Client: What is the target?

Consultant: It is sodium/calcium exchanger regulatory protein 1-like from Branchiostoma, possibly just one domain. The site spans a helical region and neighbouring loops and strands.

Client: The target sequence is: MAGNNIAGKWKLHHNEGFEEFLEEMGAPYLARKAVGKSHPTQEIVINGDHVTIKFISMLMTREINFTIGQEFETEWSGQKNKAMARWEDGKLVMTETGARGKSTTSRYVDEDGMLQMVITSPKGLVCKRVFKKK

The starting nanobody is: QVQLQESGGGLVQAGGSLRLSCAASRSIPSNYILNWYRQPPGMQRELVATIASGSITAYADSVKGRFTISRDRARNTVYLQMNSLKPEDTGVYYCNALSLLSPVQGVQDYWGQGTQVTVSS

Here is the predicted structure of the unmutated complex.
């Protein structure tokens, strides 16, 4: 049951390194400014080993469903990547592999009750998206 | 595969207005970011306006307050309303649809062929 405290509805509080992260992805500066104004909601449901994560914003609504320890596919605008998630040290750690390499996303609740979503890009850039419980 | 086609360009006197249209060949998903670029004569293409999710906008300082980007989802069309035009606004205007895929794929985008805007004194 480690990490089960990430379940629930979460609203973006702030980002760290997000503009640099979008730039690495290839987003132009006005697009980065526009996306930076978004405050998405993240909804996480955990039922045994099955996890659903829904990301809701004015920019997009995206849902992924997976089973811990089992490889699955993510889909981004018709492009599919291989992914797997597991519990590591109390954190939900998802690894995704595609044409540019490997990215890792860790989710955990910190001492202040904030959901940390920490993304490491293929080039090693670390981006943190910090969410508050709704 | 999305195909984009701009229209509405032309010759206009300084102080005038034009509305550019960018028609998409199919519905563009809501997660795409829609952009207008321009290429002034002899210069590199520059981003002038961005709209995300139909309501979140950003503009280059050179056009802020004069240009408005908007989207009509029912018509699969993006507009650029250009008011108080200046000779330095002259150039080829391009429509761009951008998808932020993922860290492991980056971005995917589509370009129109461009429409000429000429602003005379």
């Amino acid at each position: 049951m480690a990490g089960n405290n990430i379940a629930g509805k979460w609203k973006l509080h702030h980002n760290e390194g997000f503009e640099e992260f979008l730039e690495e992805m290839g987003a132009p500066y006005l697009a980065r400014k526009a996306v930076g104004k978004s405050h998405p909601t993240q909804e996480i449901v955990i039922n045994g080993d099955h996890v659903t994560i829904k990301f809701i914003s004015m920019l997009m609504t995206r849902e992924i469903n997976f089973t811990i320890g089992q490889e699955f596919e993510t889909e981004w605008s018709g492009q599919k990547n291989k992914a797997m998630a597991r519990w590591e040290d109390g954190k939900l750690v998802m690894t995704e592999t595609g044409a540019r390499g490997k990215s890792t996303t860790s989710r955990y609740v910190d001492e202040d009750g904030m959901l940390q979503m920490v993304i490491t890009s293929p080039k090693g850039l670390v981006c943190k998206r910090v969410f508050k419980k709704k | 595969q999305v195909q984009l086609q701009e229209s509405g360009g032309g010759l206009v006197q300084a102080g005038g207005s034009l509305r550019l249209s960018c028609a998409a060949s199919r519905s563009i998903p809501s997660n795409y970011i829609l952009n207008w670029y321009r290429q002034p004569p002899g210069m590199q293409r520059e981003l002038v306006a961005t709209i995300a999710s139909g309501s979140i906008t950003a503009y280059a300082d050179s056009v802020k307050g004069r240009f408005t980007i908007s989207r009509d989802r029912a018509r699969n069309t993006v507009y650029l309303q250009m008011n108080s035009l200046k000779p330095e606004d002259t150039g080829v205007y391009y429509c761009n649809a951008l998808s932020l895929l993922s860290p492991v794929q980056g971005v995917q985008d589509y370009w129109g062929q461009g429409t000429q805007v000429t602003v005379s004194s």

How do they meet?

Consultant: With each chain numbered sequentially, the binder's CDR2 lies against target L30, A34 and M58, CDR1 meets M60 and S77, and CDR3 reaches M25, W76 and the stretch from E96 to S103. All structures and binding effects here are model predictions, so experiments could show something different. Each candidate is compared with the template, the best design so far.

Client: What does I56F/S102V/V107L do to the binder?

Consultant: Predicted affinity decreases sharply, so the starting design remains the template. Binder I56 rests on target A34 and K37, S102 hydrogen-bonds to N81, and V107 sits against M25 and G26. The candidate has no reliable pose; added bulk or the missing hydroxyl could be responsible.

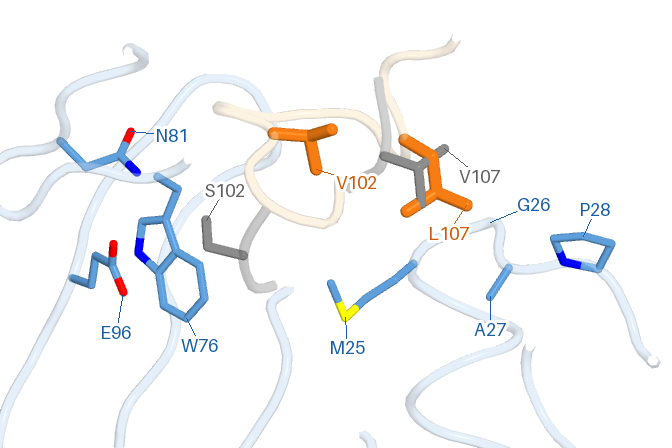
V107L and S102V laid onto the template's pose near target M25, G26, W76 and N81, with old side chains gray, new ones orange and target residues blue. Dashes in these pictures mark polar contacts in a single prediction; a bond that most other predictions lack is treated as absent in the text.

Client: And A52M/Y59E?

Consultant: Predicted affinity hardly moves, and neither mutation is kept. The longer M52 packs against target A34, V35 and L59, but binder S53 and I56 lose contacts, perhaps cancelling the gain. Binder position 59 only grazes target L30 either way.

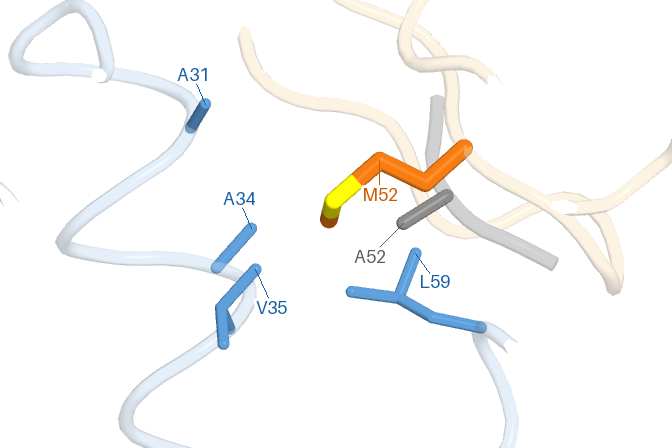
A52M beside target A34, V35 and L59.

Client: What about N31K in CDR1?

Consultant: The template stays, as predicted affinity is about the same. Lysine preserves the contacts with target M60 and S77 and adds a backbone hydrogen bond to L59, while binder S102 loses its bond to N81.

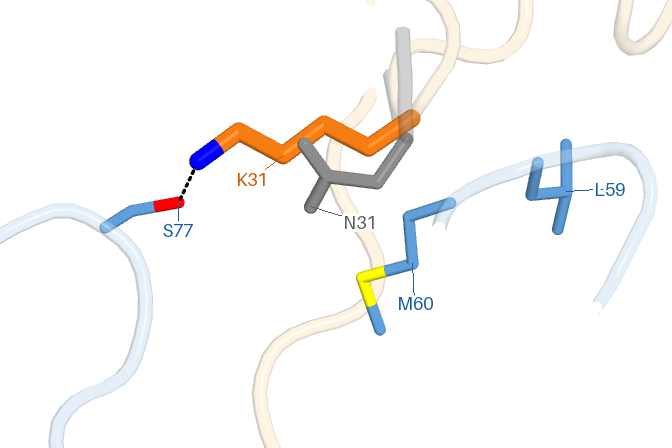
N31K with target L59, M60 and S77.

Client: How does T50V in CDR2 fare?

Consultant: Predicted affinity is essentially unchanged, so it is not adopted. Valine resembles threonine in shape and covers the same target residues, L30 and A31, suggesting the hydroxyl matters little.

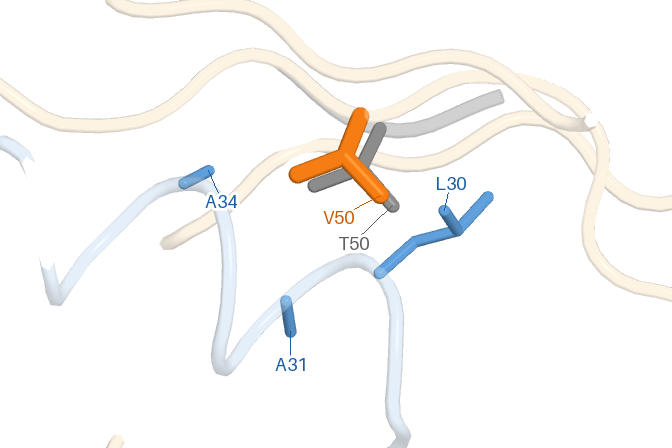
T50V against target L30 and A31.

Client: What happens with Y59A/V104T/G106F?

Consultant: There is a large decrease in predicted affinity, and the candidate is dropped without a credible pose. Binder V104 nestles along target E96 to S103, where a more polar threonine may fit poorly. Phenylalanine could also crowd position 106, near target M25 and R100. Neither effect is separated from Y59A.

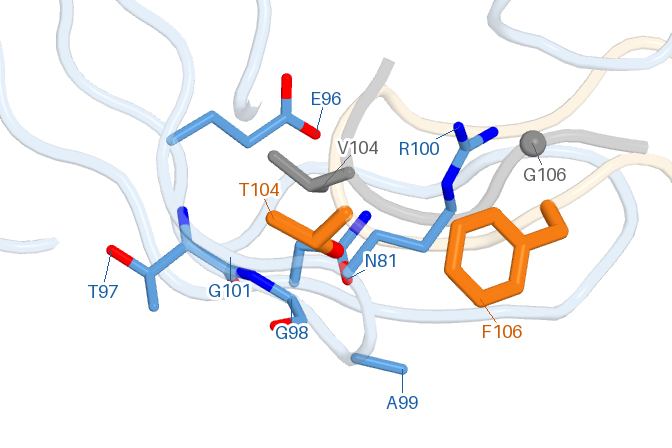
V104T and G106F laid onto the template's pose, by target E96 to G101.

Client: And N31S/Q105D?

Consultant: Predicted affinity increases, making this the new template. In CDR3, D105 keeps glutamine's hydrogen bond to target N81 and adds one to the A99 backbone, a natural partner for a carboxylate. S31 trades target M60 and S77 for a backbone bond with L59. Either mutation could carry the gain.

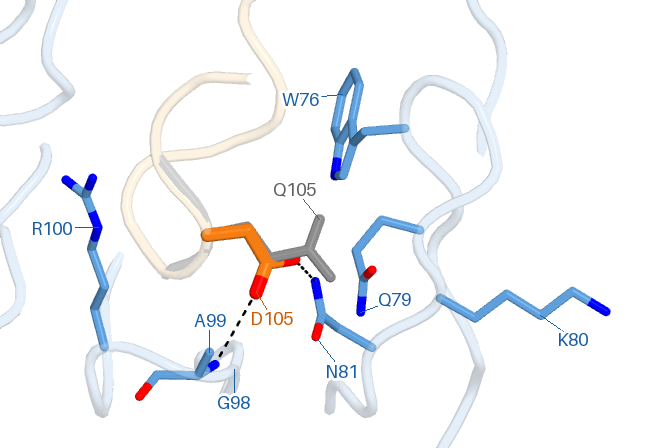
Q105D among target Q79, N81 and A99.

Client: What does G106L do alone?

Consultant: It decreases predicted affinity steeply and is discarded. Glycine only brushes target M25 and R100, yet leucine leaves no dependable pose. CDR3 may need glycine's small size or its unusual backbone freedom here.

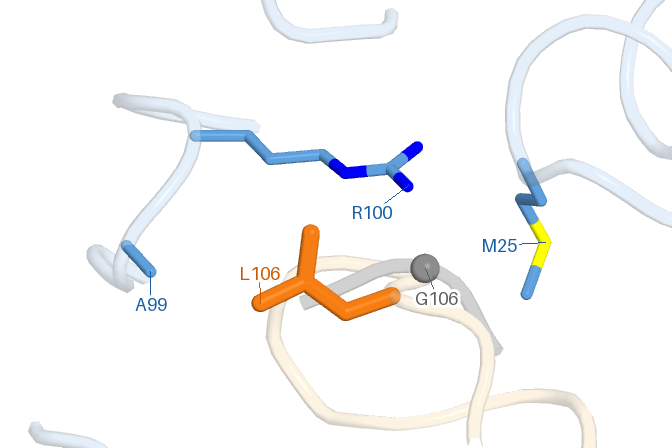
G106L laid onto the template's pose, near target M25 and R100.

Client: How about Y32F/D105N?

Consultant: The template stands, because predicted affinity decreases greatly. Binder Y32, at the edge of target S77, loses its hydroxyl, and D105 loses its charge beside N81 and A99. No trustworthy pose emerges to explain this, and the neutral glutamine originally at 105 did support one.

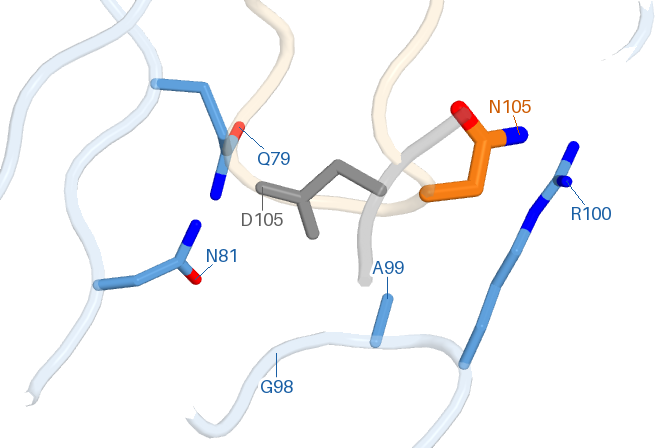
D105N laid onto the template's pose, facing target N81 and A99.

Client: And S31N/A58V/D105G?

Consultant: Predicted affinity decreases heavily, with no convincing pose, and none is kept. Glycine cannot make D105's side-chain bonds to target N81 and A99, a plausible cause. However, binder 31 also reverts to asparagine and 58 grows beside target L30, so the blame is uncertain.

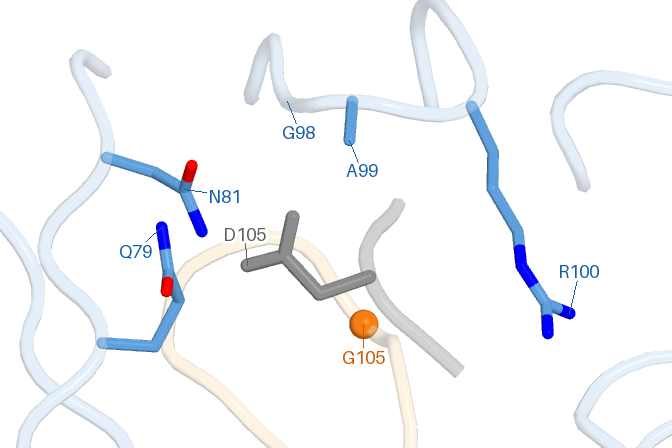
D105G laid onto the template's pose, near target Q79, N81 and A99.

Client: What comes of G54L/V104M/G106W?

Consultant: A large decrease in predicted affinity rules it out, and its pose is unresolved. Binder G54 has no stable target contact, while methionine may overfill V104's niche by target E96 and S103. Tryptophan at 106 could suffice, given the result with leucine.

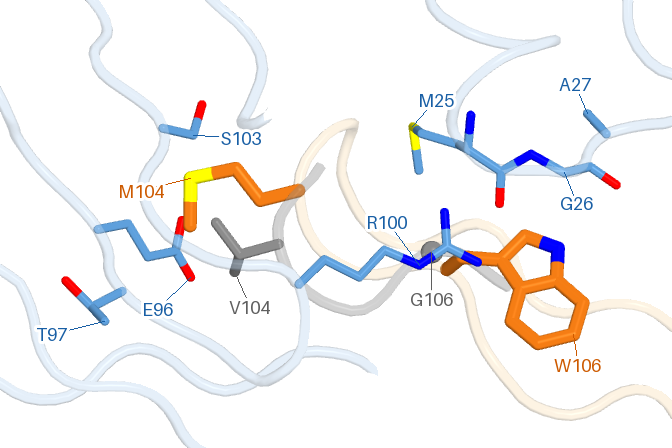
V104M and G106W laid onto the template's pose, by target M25, E96, R100 and S103.

Client: What about S31T/T50P/D105E?

Consultant: Predicted affinity decreases markedly, leaving the template in place. The longer E105 still bonds to target A99 but no longer to N81, and T31 swaps its backbone bond with L59 for packing on L59 and M60. P50 still touches target L30 and A31, though proline might distort the binder's strand.

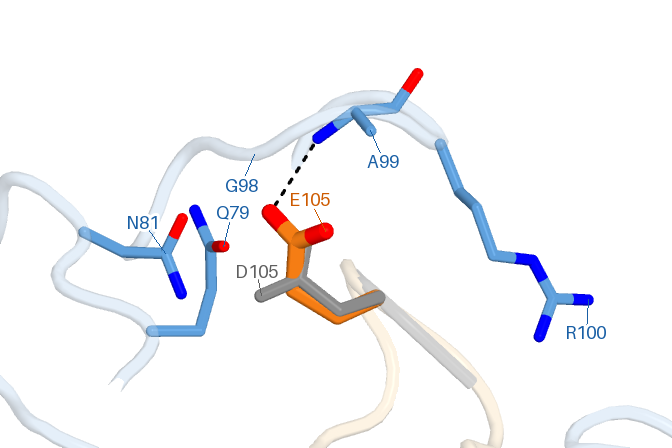
D105E with target Q79, N81 and A99.

Client: And Y59L/L101P?

Consultant: Here predicted affinity decreases, so both are set aside. Binder 59 still skims target L30. P101 exchanges leucine's packing on target W76 for a backbone bond to it and contacts with L22 and M25. Binder S31 and S99 lose hydrogen bonds, suggesting proline's rigid ring shifts the fit.

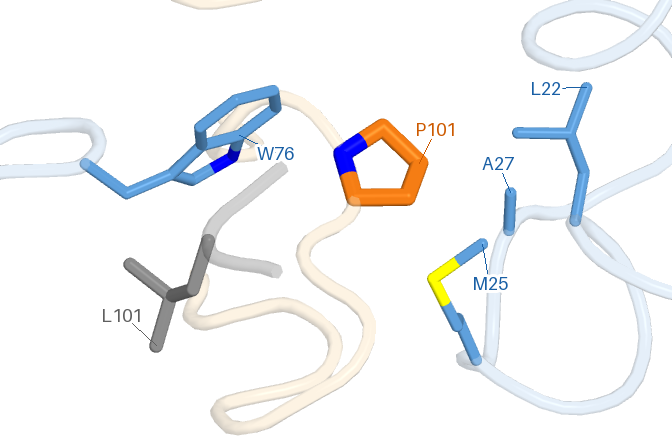
L101P near target L22, M25 and W76, with the old binder laid onto the new pose.

Client: How does S30D/I33W/V107A compare?

Consultant: It decreases predicted affinity and is not retained. D30 loses serine's hydrogen bond to the target L59 backbone, which a carboxylate cannot donate. A107 keeps its backbone bond with target M25 but no longer covers G26. W33 adds target A34 to A31 and V35, apparently without compensating.

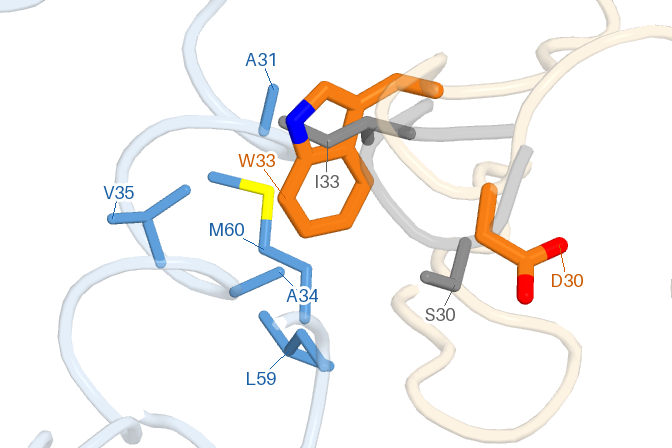
I33W and S30D by target A31, A34, V35 and L59.

Client: What does S99L do in CDR3?

Consultant: Predicted affinity increases, and S99L joins the template. Serine's hydrogen bond to target S77 gives way to leucine packing on W76, and binder L100 gains a backbone bond to W76. Covering that aromatic ring with a hydrophobic side chain seems worth more than the polar contact.

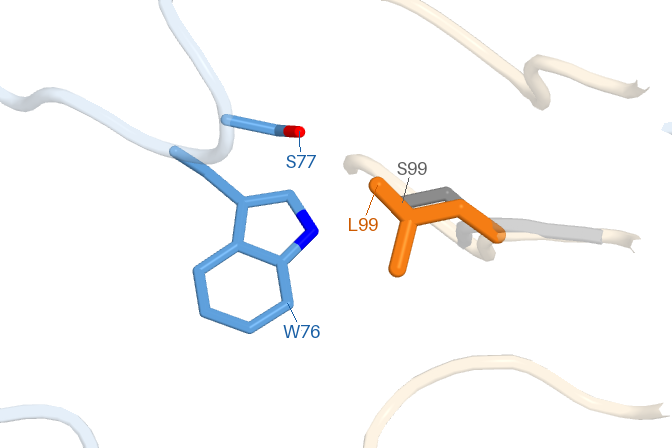
S99L beside target W76 and S77.

Client: And G106L on this template?

Consultant: Again predicted affinity decreases sharply, and glycine stays. No reliable pose forms, so leucine at 99 evidently does not relieve the constraint near target M25 and R100.

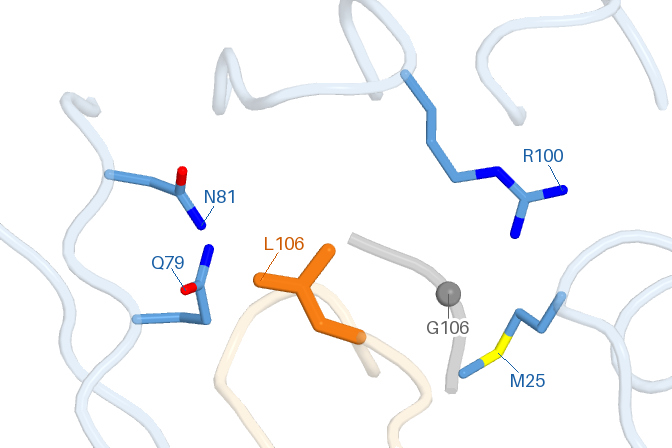
G106L laid onto the template's pose, near target M25, Q79 and R100.

Client: What about S55T/A58V/S102G?

Consultant: Predicted affinity increases, and all three enter the template. V58 extends alanine's contact with target L30 to K33 and A34, a plausible hydrophobic gain along the helix. T55 makes no lasting contact, and G102 touches the target only lightly but may let CDR3 resettle, as binder L99 moves from target W76 to S77. No mutation is isolated, though A58V's presence here suggests it was not the main problem in S31N/A58V/D105G.

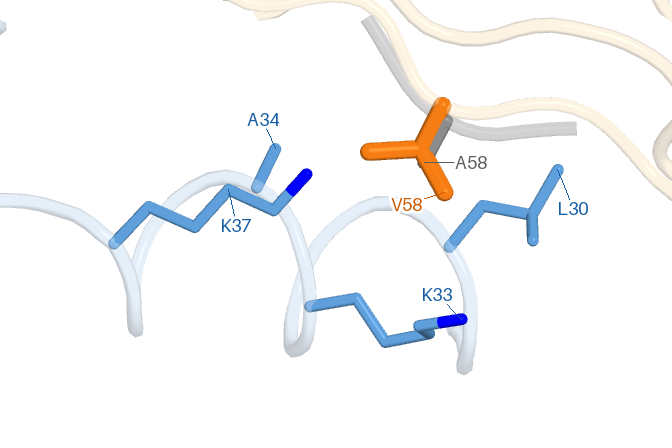
A58V against target L30, K33 and A34.

Client: Which design is best overall?

Consultant: The one carrying N31S/S55T/A58V/S99L/S102G/Q105D, with a confidently modelled interface and a large increase in predicted affinity over the start.

Its sequence is: QVQLQESGGGLVQAGGSLRLSCAASRSIPSSYILNWYRQPPGMQRELVATIASGTITVYADSVKGRFTISRDRARNTVYLQMNSLKPEDTGVYYCNALLLLGPVDGVQDYWGQGTQVTVSS

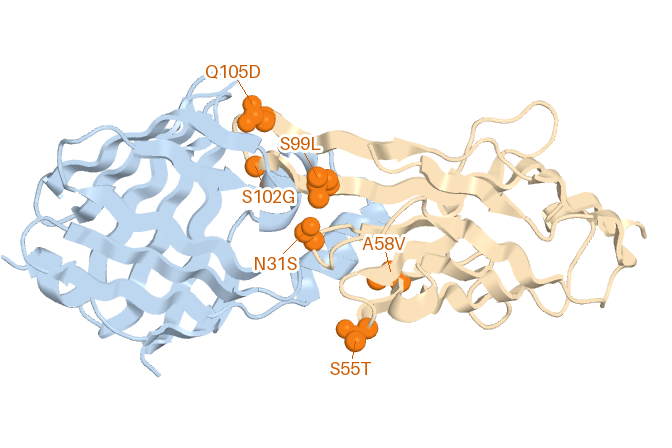
The final complex, target pale blue and binder pale orange, with side chains that differ from the start as orange spheres.

Client: So what does this target want from a binder?

Consultant: The predictions favor a closely fitted CDR3: leucine at binder 99 near target W76 and S77, valine at 104 along E96 to S103, aspartate at 105 bonding to N81 and A99, glycine at 106, and valine at 107 against M25 and G26. They also favor modest hydrophobic side chains at binder 33, 56 and 58 on the target's helix, and serines at 30 and 31 by target L59.

The clearest thing to avoid is bulk at binder 106. Replacing V104 or D105, or putting proline at 50 or 101, also accompanies lower predicted affinity, though always alongside other mutations. Only S99L and G106L shift the predictions on their own, so the other preferences are more tentative.